Biochemist: A lone tryptophan sits among the helices of this site on human alpha-hemoglobin-stabilizing protein. What suits the surface around it?

The target is: MALLKANKDLISAGLKEFSVLLNQQVFNDPLVSEEDMVTVVEDWMNFYINYYRQQVTGEPQERDKALQELRQELNTLANPFLAKYRDFLKSHELPSHPPPSS

The starting minibinder is: SEAEELRRLLERLAERKDQDLEVLAEIPDPDERIREAVAQALDALERRYAERPPSTPEEIRRAQREQLAVAGQVFFRGNLERVIEERRAERRR

Structural biologist: All structures and binding effects here are computed, not measured. Initially, the binder's fourth helix lies along the target, with its Phe75 and Phe76 against that tryptophan, Trp44.

Biochemist: On that helix, Arg65 touches target Ala6 and Leu10 and hydrogen-bonds to the Ala6 backbone. Might R65V make this a weaker binder?

Structural biologist: Not weaker; predicted slightly stronger, in fact. The pose shifts, and Val65 meets target Leu3 and Asn7, where a compact nonpolar group may sit more easily. This becomes the reference, the best design so far, on which changes are built.

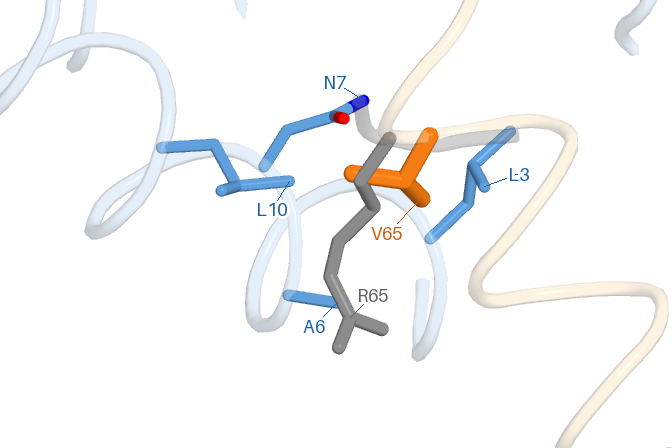
R65V, with the old side chain gray, the new one orange, and target Leu3, Ala6, Asn7 and Leu10 blue. Throughout, dashed lines are the polar contacts of just the one model drawn; the discussion ignores those that don't recur across predictions.

Biochemist: Ser1, at the binder's tip, has no steady target contact. Briefly: S1Y and binding?

Structural biologist: Probably impairs it, by prediction, so Ser1 stays. Tyr1 reaches target Phe18, Leu22 and Phe81, but the binder moves and its fourth helix loses contacts with target Asn7, Leu10 and Tyr48, perhaps a poor trade.

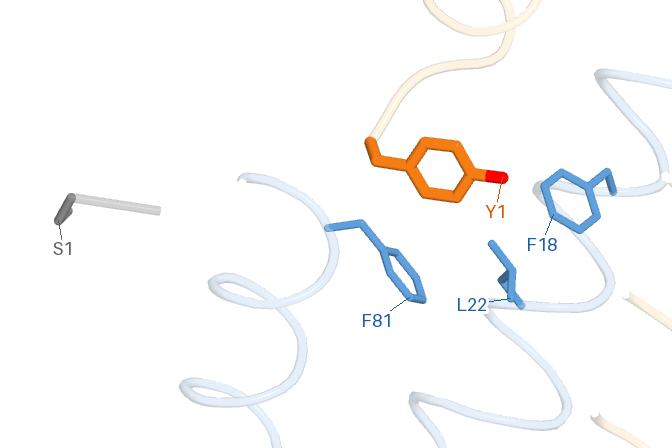
S1Y near target Phe18, Leu22 and Phe81, with the old binder overlaid on the new pose.

Biochemist: Binder Lys17, in the first helix, has no lasting partner, while Gln73, in the fourth, touches target Gly14. Is K17R+Q73R an upgrade?

Structural biologist: No, more of a predicted sidegrade, and the reference stands. Arg17 finds no partner, while Arg73 forms a salt bridge with target Glu17 and touches Leu21. Fourth-helix contacts lost in the shifted pose may cancel that gain.

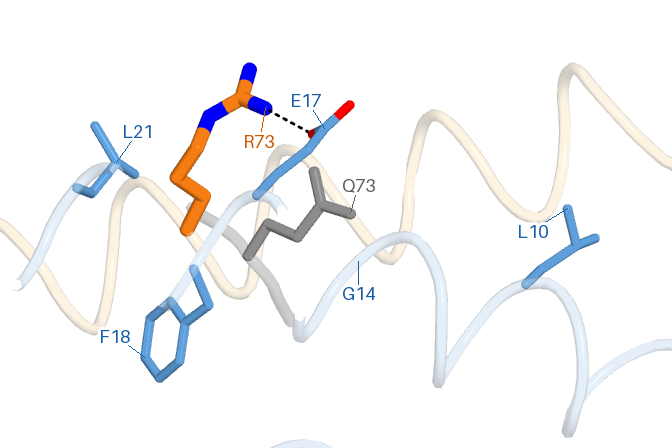
Q73R beside target Gly14, Glu17 and Leu21.

Biochemist: Suppose Gln73, against target Gly14, changes along with binder Thr56, a loop residue without steady contact. Does T56S+Q73R weaken binding?

Structural biologist: Yes, a weaker binder is predicted, so neither is kept. Here Arg73 lies against target Gly14 and Phe18 without the salt bridge. The altered pose also separates binder Phe76 from target Val41, which may contribute.

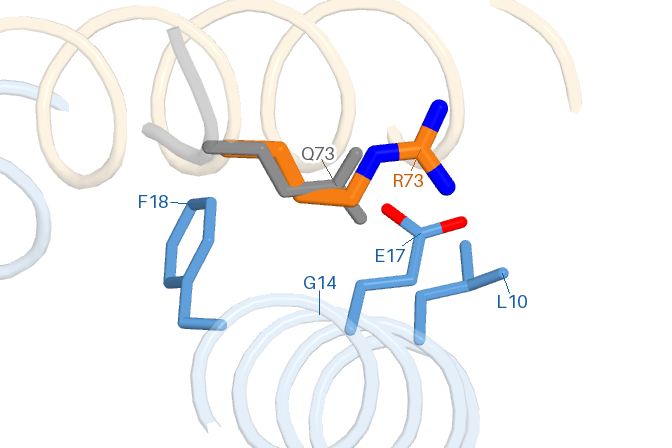
Q73R beside target Gly14, Glu17 and Phe18.

Biochemist: In the reference, first-helix Leu13 and Lys17 lack steady contacts, and Gln73 still meets target Gly14. Briefly: L13Y+K17Y+Q73W and binding?

Structural biologist: Improves it slightly in the prediction, making this the reference. Neither tyrosine engages the target, but the pose shifts and Trp73 rests on target Phe18 and Leu22. Covering that hydrophobic patch plausibly helps, though the three changes cannot be separated.

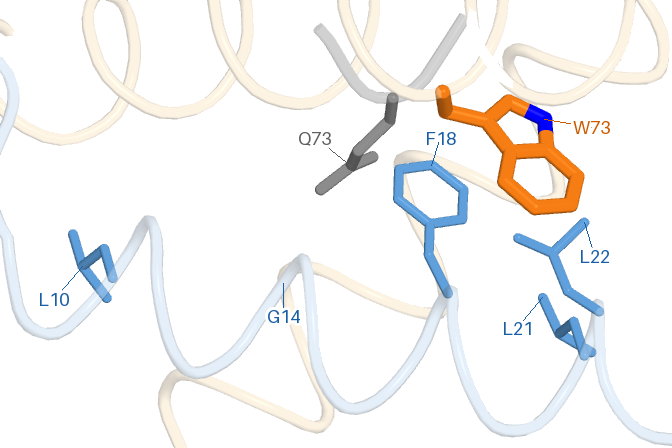
Q73W with target Gly14, Phe18 and Leu22.

Biochemist: With binder Trp73 on target Phe18 and Leu22, is W73Y an upgrade?

Structural biologist: No, a sidegrade as modelled, so Trp73 stays. The smaller ring keeps only target Phe18. New first-helix contacts with target Glu17 and Leu21 may compensate.

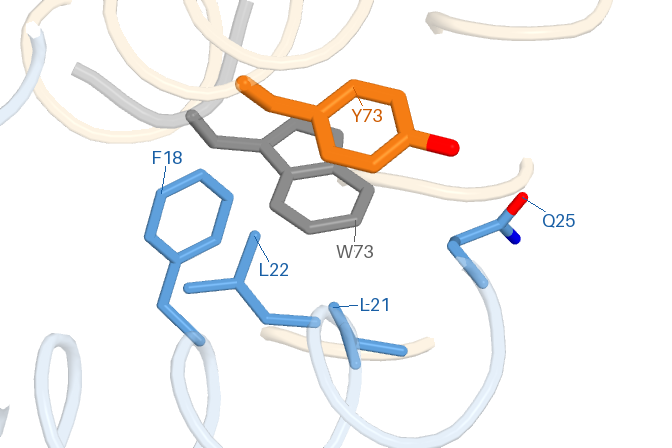
W73Y near target Phe18, Leu21 and Leu22.

Biochemist: Gln67, on the binder's fourth helix, has no regular target partner. Could you tell me whether Q67V weakens binding?

Structural biologist: Yes, it is expected to, and it is dropped. Val67 gains target Tyr51, but the binder repositions, parting its Leu80 from target Met37 and its Val83 from target Val32. Those hydrophobic losses may outweigh the gain.

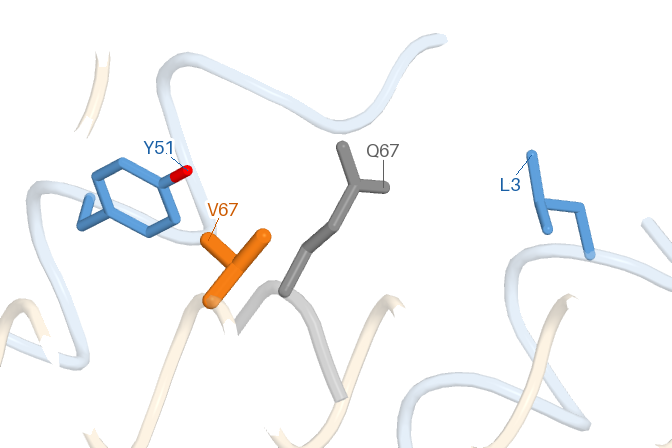
Q67V with target Leu3 and Tyr51.

Biochemist: That Val83, farther along the helix, nestles against target Val32 and Asp36. Briefly: V83E and binding?

Structural biologist: Impairs predicted binding severely, so valine stays. No reliable pose emerges to show new contacts. My inference is that a carboxylate suits neither nonpolar Val32 nor negatively charged Asp36 on the target.

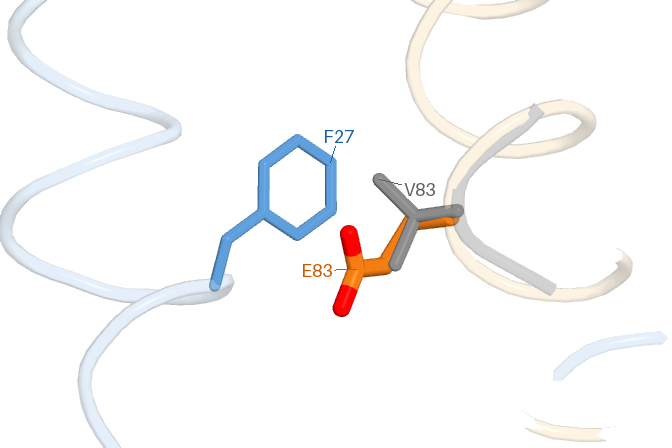
V83E with target Phe27, the old binder overlaid on the new pose.

Biochemist: Binder Glu2 touches target Leu10, binder Gln64 touches target Leu3, and third-helix Val38 has no steady contact. Is E2P+V38L+Q64P an upgrade?

Structural biologist: No, a large predicted downgrade, and the reference holds. The binder cannot be placed with confidence. Proline lacks the amide hydrogen that helices use, so the first or fourth helix may be disturbed, but no single change can be blamed.

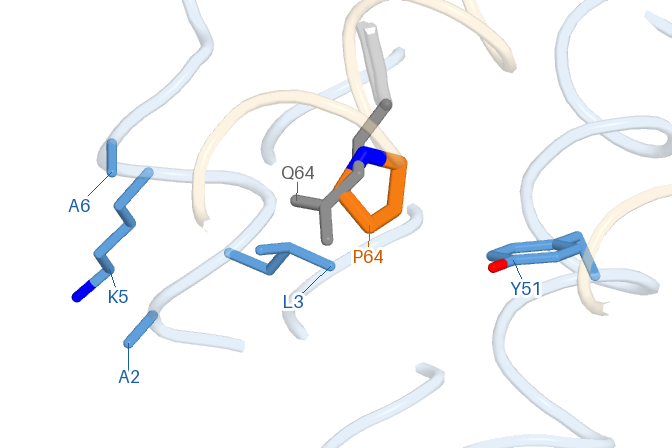
Q64P near target Leu3, Ala6 and Tyr51.

Biochemist: Binder Glu2, Leu6 and Val65 all touch target Leu10, and Val65 also meets target Asn7. Might E2D+L6H+V65F make a weaker binder?

Structural biologist: Yes, weaker by prediction, so it is set aside. Asp2 disengages, His6 touches target Asp9, Leu10 and Ala13, and Phe65 keeps only Leu10. Binder Trp73 loses target Phe18 and binder Phe76 loses target Leu22, suggesting poorer packing at the center.

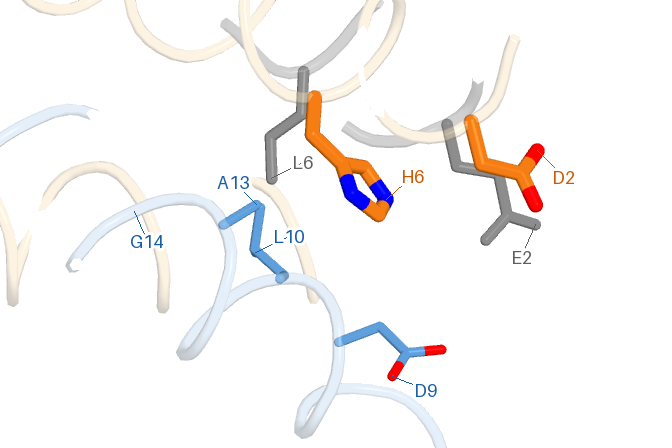
L6H+E2D beside target Asp9, Leu10 and Ala13.

Biochemist: First-helix Arg7 forms a salt bridge with target Glu17, while Val65 sits on target Asn7 and Leu10. Briefly: R7Y+V65W and binding?

Structural biologist: Impairs it, as computed, and neither is retained. Trp65 reaches widely, including target Leu3, Ile11 and Tyr52, but Tyr7 touches Glu17 without the charge pairing. The same central contacts with target Phe18 and Leu22 disappear, so bulk at one end may cost packing elsewhere.

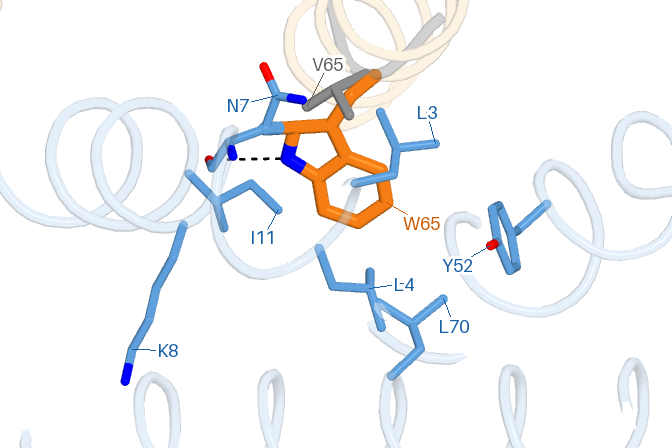
V65W among target Leu3, Asn7, Ile11 and Tyr52, with the old binder overlaid on the new pose.

Biochemist: Binder Glu2 meets target Leu10, Phe75 lies against target Asp43, Trp44 and Phe47, and Arg77 grazes target Gln25. Is E2W+F75M+R77Q an upgrade?

Structural biologist: No, a predicted downgrade, leaving the reference unchanged. In a shifted pose, Trp2 finds target Gln24 and Phe27, Gln77 finds target Phe18, and Met75 keeps target Trp44 and Phe47. Losing the ring beside those aromatics could matter, as could the first helix's new placement.

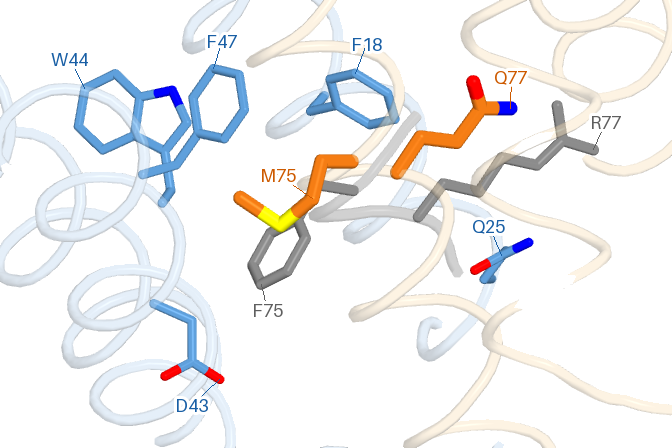
F75M+R77Q with target Phe18, Gln25, Asp43, Trp44 and Phe47.

Biochemist: Next door, binder Phe76 contacts target Leu22, Val40 and Trp44. Would F76M weaken binding?

Structural biologist: Not weaker, just about equivalent in the prediction, so Phe76 stays. Met76 fits among target Leu15, Phe18, Val40, Val41 and Trp44. This pocket seems to accept a flexible hydrophobic chain as well as a ring.

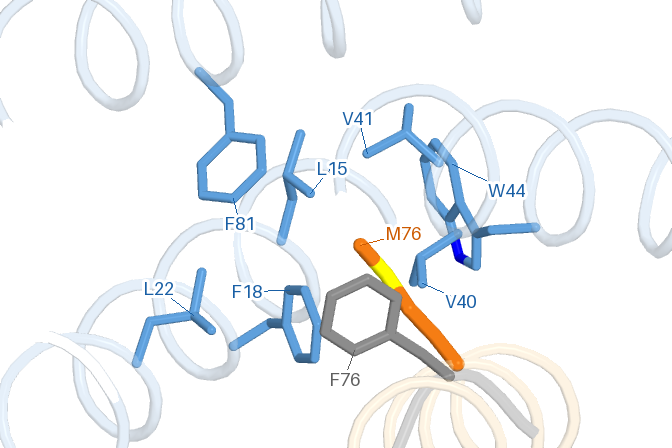
F76M among target Leu15, Phe18, Val40, Val41 and Trp44.

Biochemist: Binder Trp73 rests on target Phe18 and Leu22, while Asn79, on the same helix, only brushes target Val40 and Asp43. Briefly: W73R+N79R and binding?

Structural biologist: Improves it, by prediction, and both are kept. Arg73 merely skims the target, but Arg79 lies along target Val40 and forms a salt bridge with Asp43. Binder Phe76 also gains target Phe81. The charge pair is a plausible reason, though neither change appears alone.

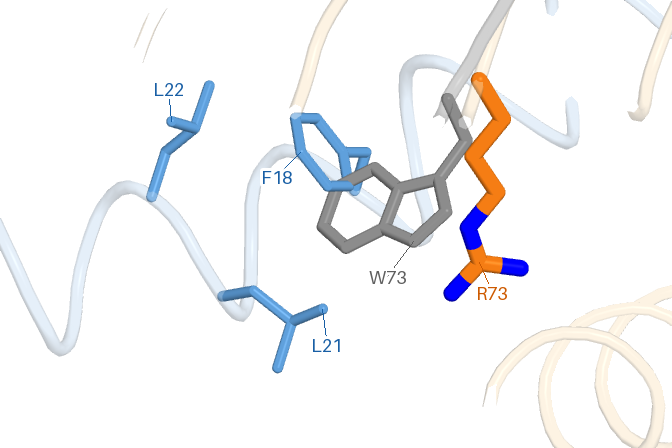
W73R near target Phe18, Leu21 and Leu22.

Biochemist: Which design is best overall?

Structural biologist: That one, carrying L13Y+K17Y+R65V+Q73R+N79R. It is predicted to bind far better than the start, with moderate confidence in its interface.

Its sequence is: SEAEELRRLLERYAERYDQDLEVLAEIPDPDERIREAVAQALDALERRYAERPPSTPEEIRRAQVEQLAVAGRVFFRGRLERVIEERRAERRR

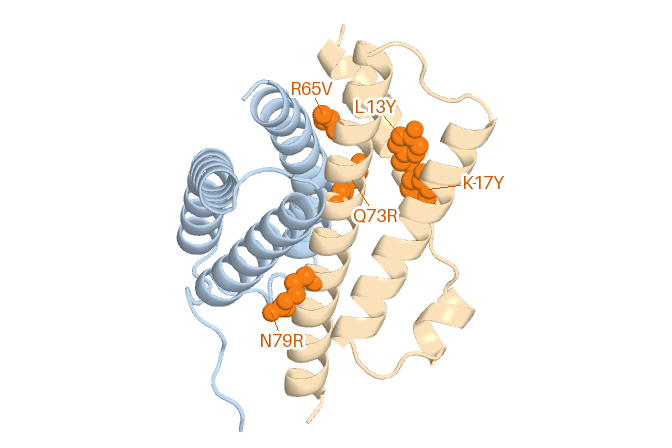
The final complex, with the target pale blue, the binder pale orange and side chains that differ from the start as orange spheres.

Biochemist: So what does this target want from a binder?

Structural biologist: The predictions favor a hydrophobic face on the fourth helix: Leu68 against target Tyr48 and Tyr51, Phe75 against target Trp44 and Phe47, and phenylalanine or methionine at 76. Binder Leu80 and Val83 extend that face over target Val32 and Val40, and compact valine suits position 65. Position 73 tolerates an aromatic ring or, depending on accompanying changes, arginine.

Around that core, the favored design pairs binder Arg7, Arg79, Arg87 and Arg91 with target Glu17, Asp43, Asp36 and Asp29, respectively. The predictions argue against glutamate at 83 and, from combined changes only, against helical prolines and large rings at 65. They also disfavor extra contacts gained at the expense of the fourth helix's packing.